# Substitutions in a minibinder against a group II intron reverse transcriptase/maturase

The target is a group II intron reverse transcriptase/maturase from Bacillota, possibly a single domain of it.

Target sequence: MVHDNLTVDSEIIRYIMRNPIPYRSVEYNDNRLSLYIAQNGKCSITKEILRIDEMEVHHKKPRKFGGTDVYCNLTIIHKNVHKLIHAVKSETIKFYLSKLKLGNKELGKMNKLRLEVGNNEIIL

Starting binder: SEEALERFKIDLINLIPLFIEVRIERLERVYRDLPSAERSGSPLAGLSPGEKKRIFERAVEQSIESVGRIPRNFPLIYEDFKRNQ

Structure prediction before any mutation:
């Protein structure tokens, strides 16, 4: 079939299914695949297509604060977005902002994730 | 659009055989590896027959759970896809 309503290749889906993260739960790994499909292979913040080595699963509510591996508590983001979510030092924040060039809507979504992990909003 | 959402729904349904195929492959590997676990280098080496049985039973349980979870997620996946259009 040449028509492709999903932008992601079935071979990438097979790869993700065959290569679970071994220290993570079955639920985490299944939801990782479900989110990859739902996000059309893209970062939920930047909407850019993710290479496998660039994608990271983020817990919205951290596990240390009682967050779980349920679908709604997880999202897939680019590794640089993930670093920005957790960044606290101003030079680190400045560096990743310059790399990511987030618009106002994207910054708002990223700040929501920062607040959920206990970090302050980034205000430009 | 309604057409893009309908095509996406069809694509999700067509992924079901793929999910089943890959899960069957995993169970076959676990089952195949249990008898050879005494060979050098196996992480299962040195386990009692009871420990090997529990590992296989856990793998079966996890596979059944996983085969059901992804189709159960289809409404969530569909709603997320709609939101991302």

All structures here are modeled, and every verdict on binding is a prediction drawn from those models rather than a measurement.

## Trial 1: D11S + N73G

With D11S + N73G, the binder is predicted to bind less strongly than its parent, the starting design. In the parent, Asp11 on helix 1 hydrogen-bonds to the target's loop backbone at Asn5 and Leu6, while Asn73 on helix 2 hydrogen-bonds to target Asn31 and Ser34. The variant has no reliable pose. Serine is shorter and glycine has no side chain, so lost polar anchors are a plausible cause.

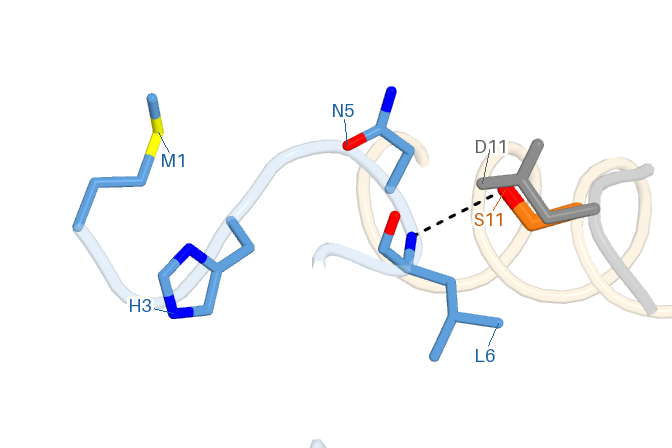
D11S near target Asn5 and Leu6, with the old side chain gray, the new one orange and target residues blue. Dashes in these pictures mark polar contacts in a single prediction; some don't hold up in repeat predictions, and the text doesn't count them.

## Trial 2: S66L + N73F + F81M

S66L + N73F + F81M likely makes a far poorer binder than the parent. On binder helix 2, Ser66 hydrogen-bonds to target Asp30, Asn73 does so to Asn31 and Ser34, and Phe81 rests against Asn40. The variant cannot be placed with confidence. Leucine and phenylalanine cannot replace those hydrogen bonds and may crowd this polar patch.

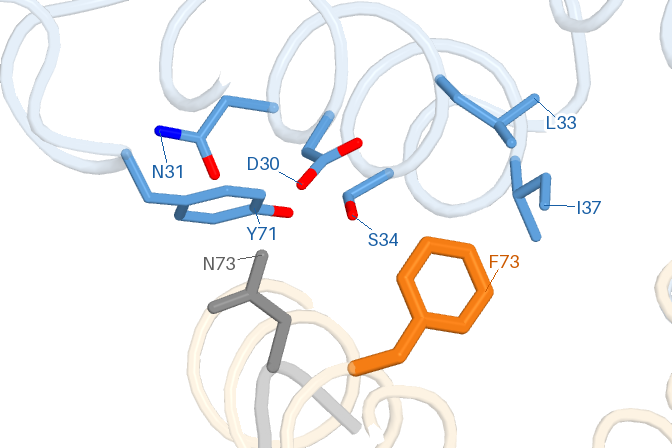
N73F with target Asn31, Ser34 and their neighbors.

## Trial 3: R7N + N84Q

Judged against the parent, the R7N + N84Q variant's predicted hold is neither firmer nor looser. Binder Arg7 hydrogen-bonds to target Asn5, whereas the shorter Asn7 finds no lasting partner. At the end of helix 2, Gln84 trades Asn84's hydrogen bond to target Lys47 for one to the Ala38 backbone, and also touches Gln39. These changes may cancel, or may each matter little. The parent stays.

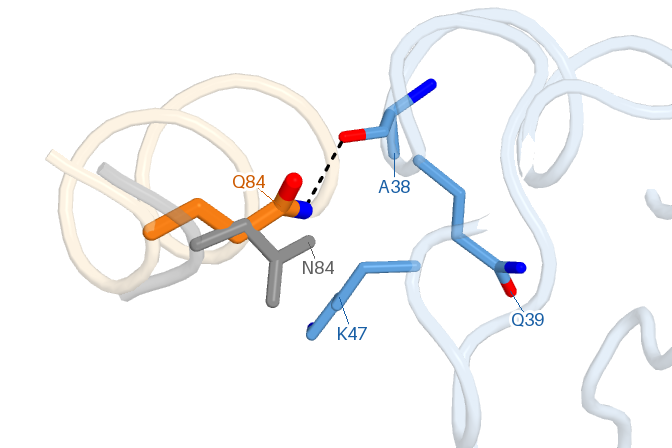
N84Q with target Ala38, Gln39 and Lys47.

## Trial 4: R7Q + F19H + N84Q

The predicted effect of R7Q + F19H + N84Q on binding is favorable, and this variant becomes the parent. Binder Gln7 lies against target Leu6 instead of bonding to Asn5. His19 keeps Phe19's contact with target Met17 but loses Leu33, and Gln84 leaves Lys47 for Gln39. Binder Phe8 also shifts from Leu6 to Ala38.

Since N84Q also appears in the neutral third trial, the difference probably involves position 7 or 19. The contacts don't readily explain the gain.

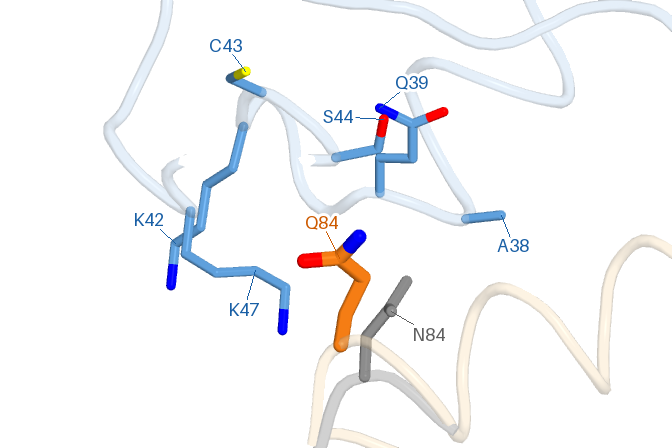
N84Q near target Ala38, Gln39 and Lys47.

## Trial 5: R23Y + F81M

The predicted affinity of R23Y + F81M comes out far behind the parent's. In this parent, Arg23 on helix 1 only grazes target Val26 and Asp30, and Phe81 only brushes Ala38. Such slight contacts don't explain why the variant lacks a dependable pose. Losing a positive charge near Asp30 could matter, as could F81M, which is shared with the second trial.

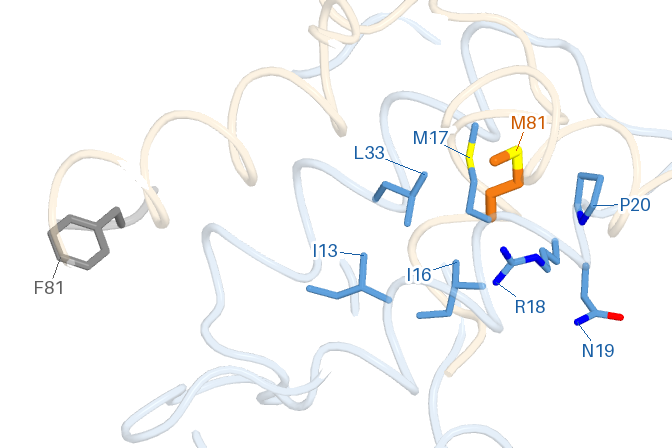
F81M, with the variant overlaid on the earlier pose and target Met17, Arg18 and Leu33 among the residues drawn.

## Trial 6: E21Q + V22I + L76V

Given E21Q + V22I + L76V, the binder is expected to bind far less strongly. The parent's Glu21 forms salt bridges with target Arg14 and Arg18, Val22 nestles against Met17 and Arg18, and Leu76 meets Tyr71. No trustworthy pose emerges for the variant. Glutamine removes the charge that complements the arginines, isoleucine adds bulk, and valine shortens the reach toward Tyr71. Any of these could contribute.

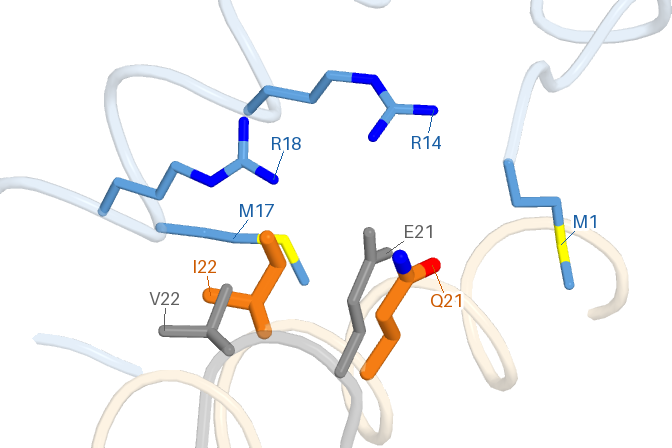
V22I and E21Q with target Arg14, Met17 and Arg18.

## Trial 7: E21D + R69I

E21D + R69I is likely a much poorer binder than the parent. Besides shortening the binder's acid facing target Arg14 and Arg18, it removes Arg69, which lies along target Glu27 and Asp30 and forms salt bridges with them. The variant's placement is uncertain. Aspartate keeps its charge but may fall short, and isoleucine offers the target's acids no countercharge.

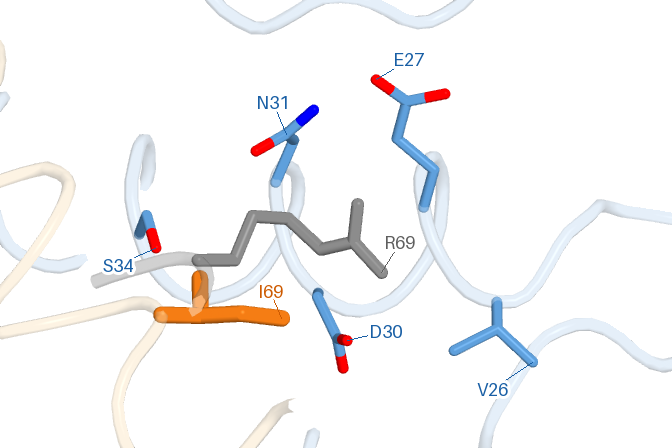
R69I with target Val26, Glu27 and Asp30.

## Trial 8: L15F + R26F

Next to the parent, L15F + R26F has a far looser predicted hold. On binder helix 1, Leu15 sits against target Ile37, while Arg26 just skims Met17 and Pro20. The model finds no convincing pose for the variant. A rigid ring may not fit where leucine does, though the second substitution also removes a charge and could be responsible.

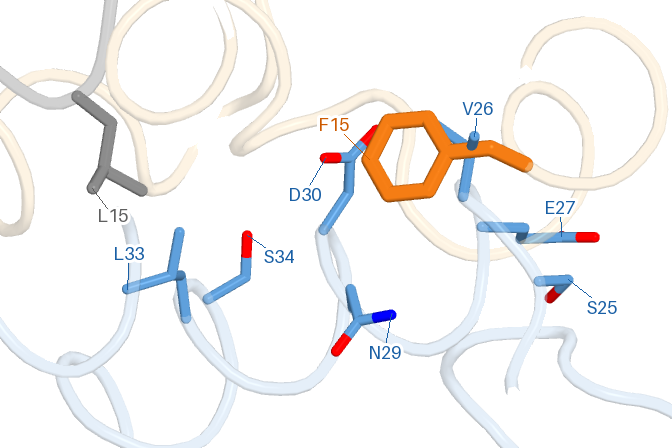
L15F, with the variant overlaid on the earlier pose and target Asp30, Leu33 and Ser34 among the residues drawn.

## Trial 9: L18F + I77L

The computed effect of L18F + I77L is strongly detrimental. The parent's Leu18 lies against target Arg14 and Met17, and its Ile77 against Ser34 and Tyr71. The variant has no well-defined binding mode. Both positions stay hydrophobic, which suggests that shape matters: phenylalanine is larger and flatter than leucine, and leucine branches farther from the backbone than isoleucine.

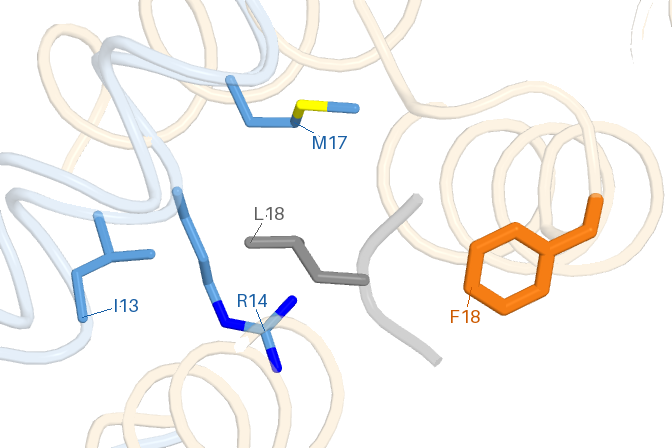
L18F overlaid on the earlier pose, with target Ile13, Arg14 and Met17.

## Trial 10: S40T + I70F

In predicted affinity, S40T + I70F comes out far ahead, and it becomes the parent. Binder position 40 has no persistent target contact as either serine or threonine. Ile70 on helix 2 has none either, but Phe70 reaches target Leu33 and Ile37. Elsewhere, binder Phe8 returns from Ala38 to Leu6, Glu65 meets Val26, and Asn73 regains a hydrogen bond to Ser34.

The likeliest explanation is that the ring covers an underused hydrophobic patch on the target helix, although I70F is never tested alone.

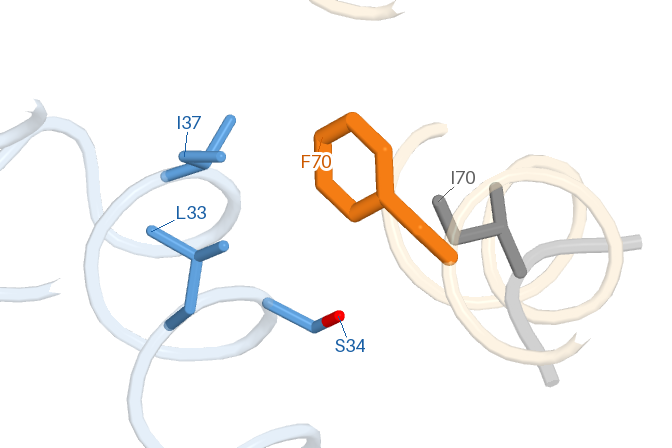
I70F with target Leu33, Ser34 and Ile37.

## Trial 11: S36E + E38D + P71I

With S36E + E38D + P71I, the binder is predicted to bind about as strongly as before. None of these binder positions consistently touches the target, before or after, which probably explains the tolerance. Elsewhere, binder Glu21 gains a salt bridge to target Arg14 and Leu76 meets Cys72, while Phe8 and Asp11 lose Leu6 and Val22 loses Arg18. The parent is kept.

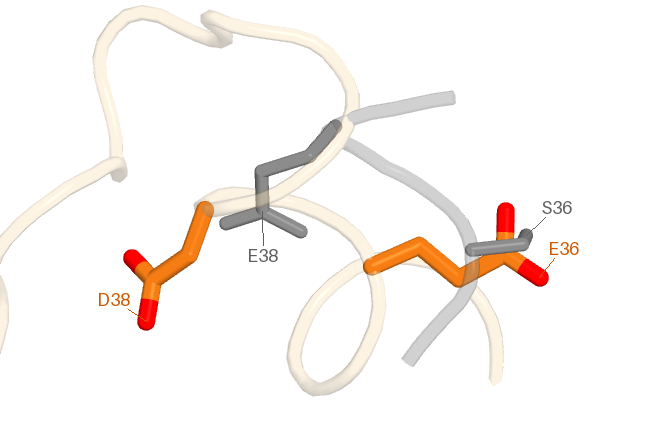
S36E and E38D, with no target residue close enough to draw.

## Trial 12: R26L + S66N + D80M

R26L + S66N + D80M likely gives a far weaker binder than the parent. Binder Arg26 is marginal to the interface, near target Met17 and Pro20, but Ser66 hydrogen-bonds to Asp30, and Asp80 both touches and hydrogen-bonds to Tyr71. The variant cannot be docked reliably. Methionine is a poor substitute for a carboxylate as a hydrogen-bond acceptor, and asparagine, though polar, may be too large for serine's place.

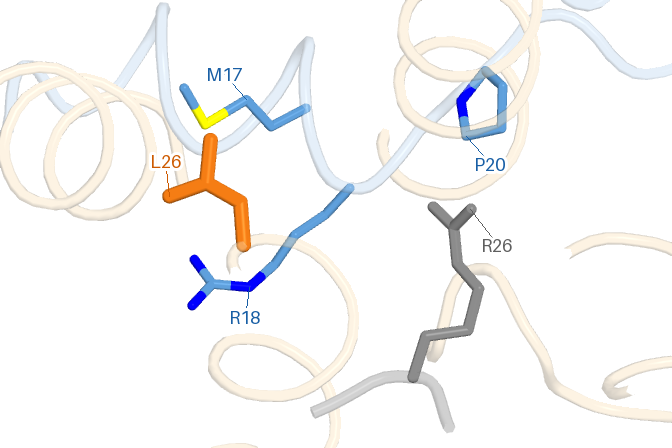
R26L overlaid on the earlier pose, with target Met17, Arg18 and Pro20.

## Trial 13: F8H + Q84F

Judged against the parent, F8H + Q84F has a much looser modeled hold. The parent's Phe8 spans target Leu6 and Ile37, and its Gln84 lies against Gln39. The variant's pose is unresolved. It puts a more polar ring between hydrophobic partners and a hydrophobic ring beside a polar one, so either substitution could be a mismatch.

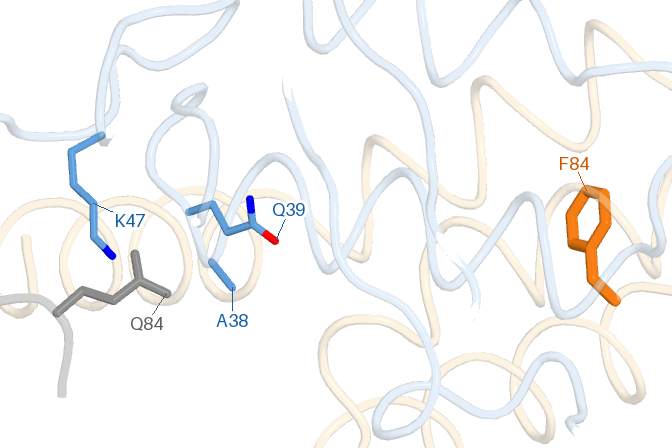
Q84F overlaid on the earlier pose, with target Ala38, Gln39 and Lys47.

## Trial 14: L18W + R23M + D80E

The expected effect of L18W + R23M + D80E on binding is highly unfavorable. In the parent, Leu18 contacts target Arg14 and Met17, Arg23 grazes Asp30, and Asp80 hydrogen-bonds to Tyr71. No credible pose is found for the variant. Tryptophan may be too bulky at 18, as phenylalanine may be in the ninth trial. Methionine also removes a charge, and glutamate's extra length could misplace the bond to Tyr71.

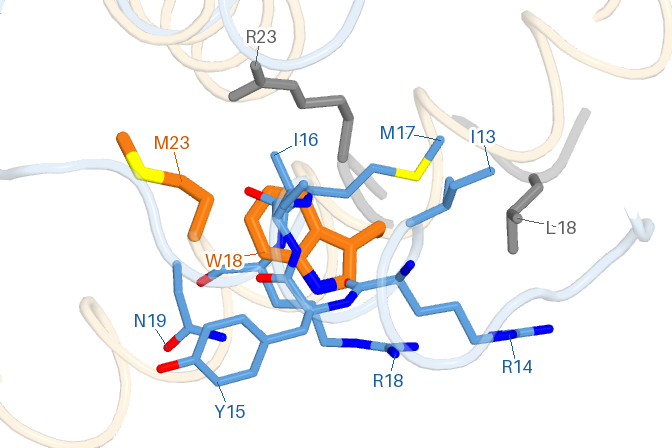
L18W and R23M overlaid on the earlier pose, with target Arg14, Met17 and Arg18.

## Trial 15: R26Y + Q84N

Set against the parent, the computed affinity of R26Y + Q84N falls far behind. Binder Arg26 only brushes target Met17 and Pro20, and Gln84 touches Gln39. These contacts do little to explain the variant's lack of a reliable pose. Asn84 is compatible with the starting interface, so suspicion falls on position 26. Every variant replacing Arg26 fares badly, perhaps because it helps the binder's own fold, but each carries other substitutions.

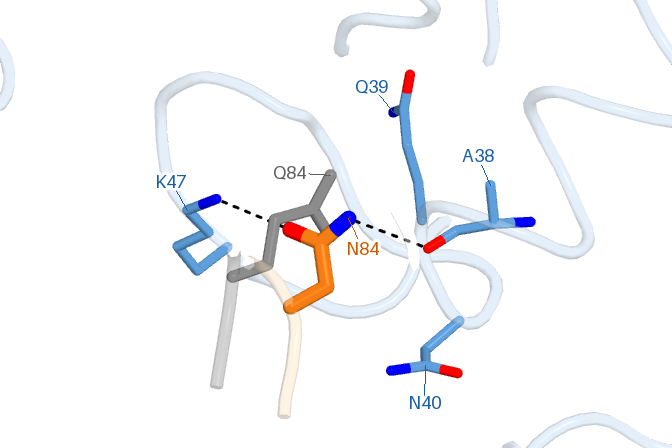
Q84N with target Ala38, Gln39, Asn40 and Lys47.

## Trial 16: H19F + F70V

With H19F + F70V, the binder is predicted to bind far less strongly, so the parent stays. Binder Phe19 touches target Met17 just as His19 does. Val70 keeps Leu33 but loses Phe70's contact with Ile37. Binder Glu65 also loses Val26, and Asn73 loses its hydrogen bond to Asn31 and its packing against Ser34, while Asp80 picks up Ala38. This supports a role for the large ring at 70, though H19F may share the blame.

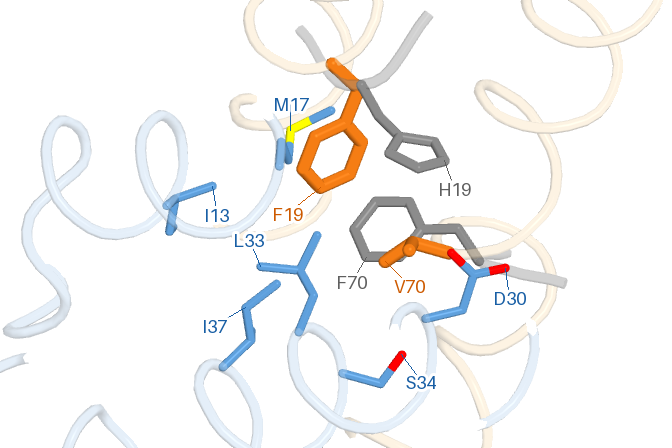
F70V and H19F with target Met17, Leu33 and Ile37.

## Final design

The overall best design comes from trial 10 and carries R7Q + F19H + S40T + I70F + N84Q. It has a confidently modeled interface and is predicted to bind far better than the starting design.

Final sequence: SEEALEQFKIDLINLIPLHIEVRIERLERVYRDLPSAERTGSPLAGLSPGEKKRIFERAVEQSIESVGRFPRNFPLIYEDFKRQQ

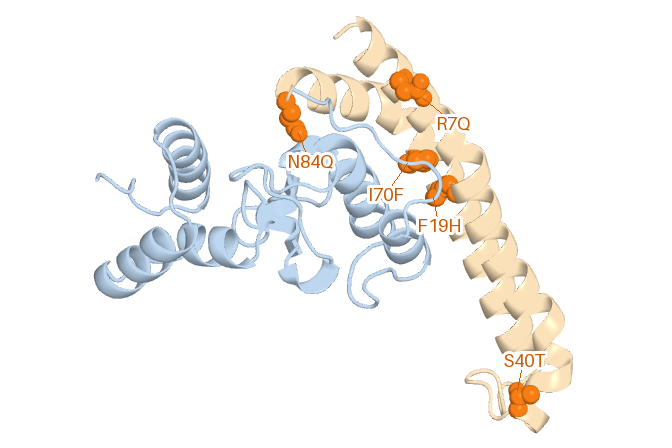
The final complex, with the target pale blue, the binder pale orange and the side chains that differ from the start as orange spheres.

## What the predictions favor

Because substitutions always come in groups, preferences at single positions are inferences.

The predictions favor hydrophobic coverage of target Leu33 and Ile37, with a large aromatic at binder position 70, supported by Phe8, Leu15 and Ile77. Around target Met17, they favor the moderately sized Leu18 and Val22, along with His19.

The surrounding polar groups appear to want matching partners. Binder Arg69 and the small Ser66 serve target Asp30, Asn73 bonds to Asn31 and Ser34, and Asp80 bonds to Tyr71, with Leu76 alongside. Acids on helix 1 face the target's arginines: Glu25 pairs with Arg18 in the final model, and Glu21 forms salt bridges in some others. At the edges, binder Asp11 meets target Leu6, Phe81 meets Asn40, and Gln84 meets Gln39.

The models argue against aromatics at binder positions 15 and 18, a small side chain at 70, and hydrophobic replacements for the polar anchors. Arg23 and Arg26 also seem worth keeping despite their slight contacts. Positions 36, 38 and 71, which make no lasting target contact, tolerate the changes tried but bring no predicted gain.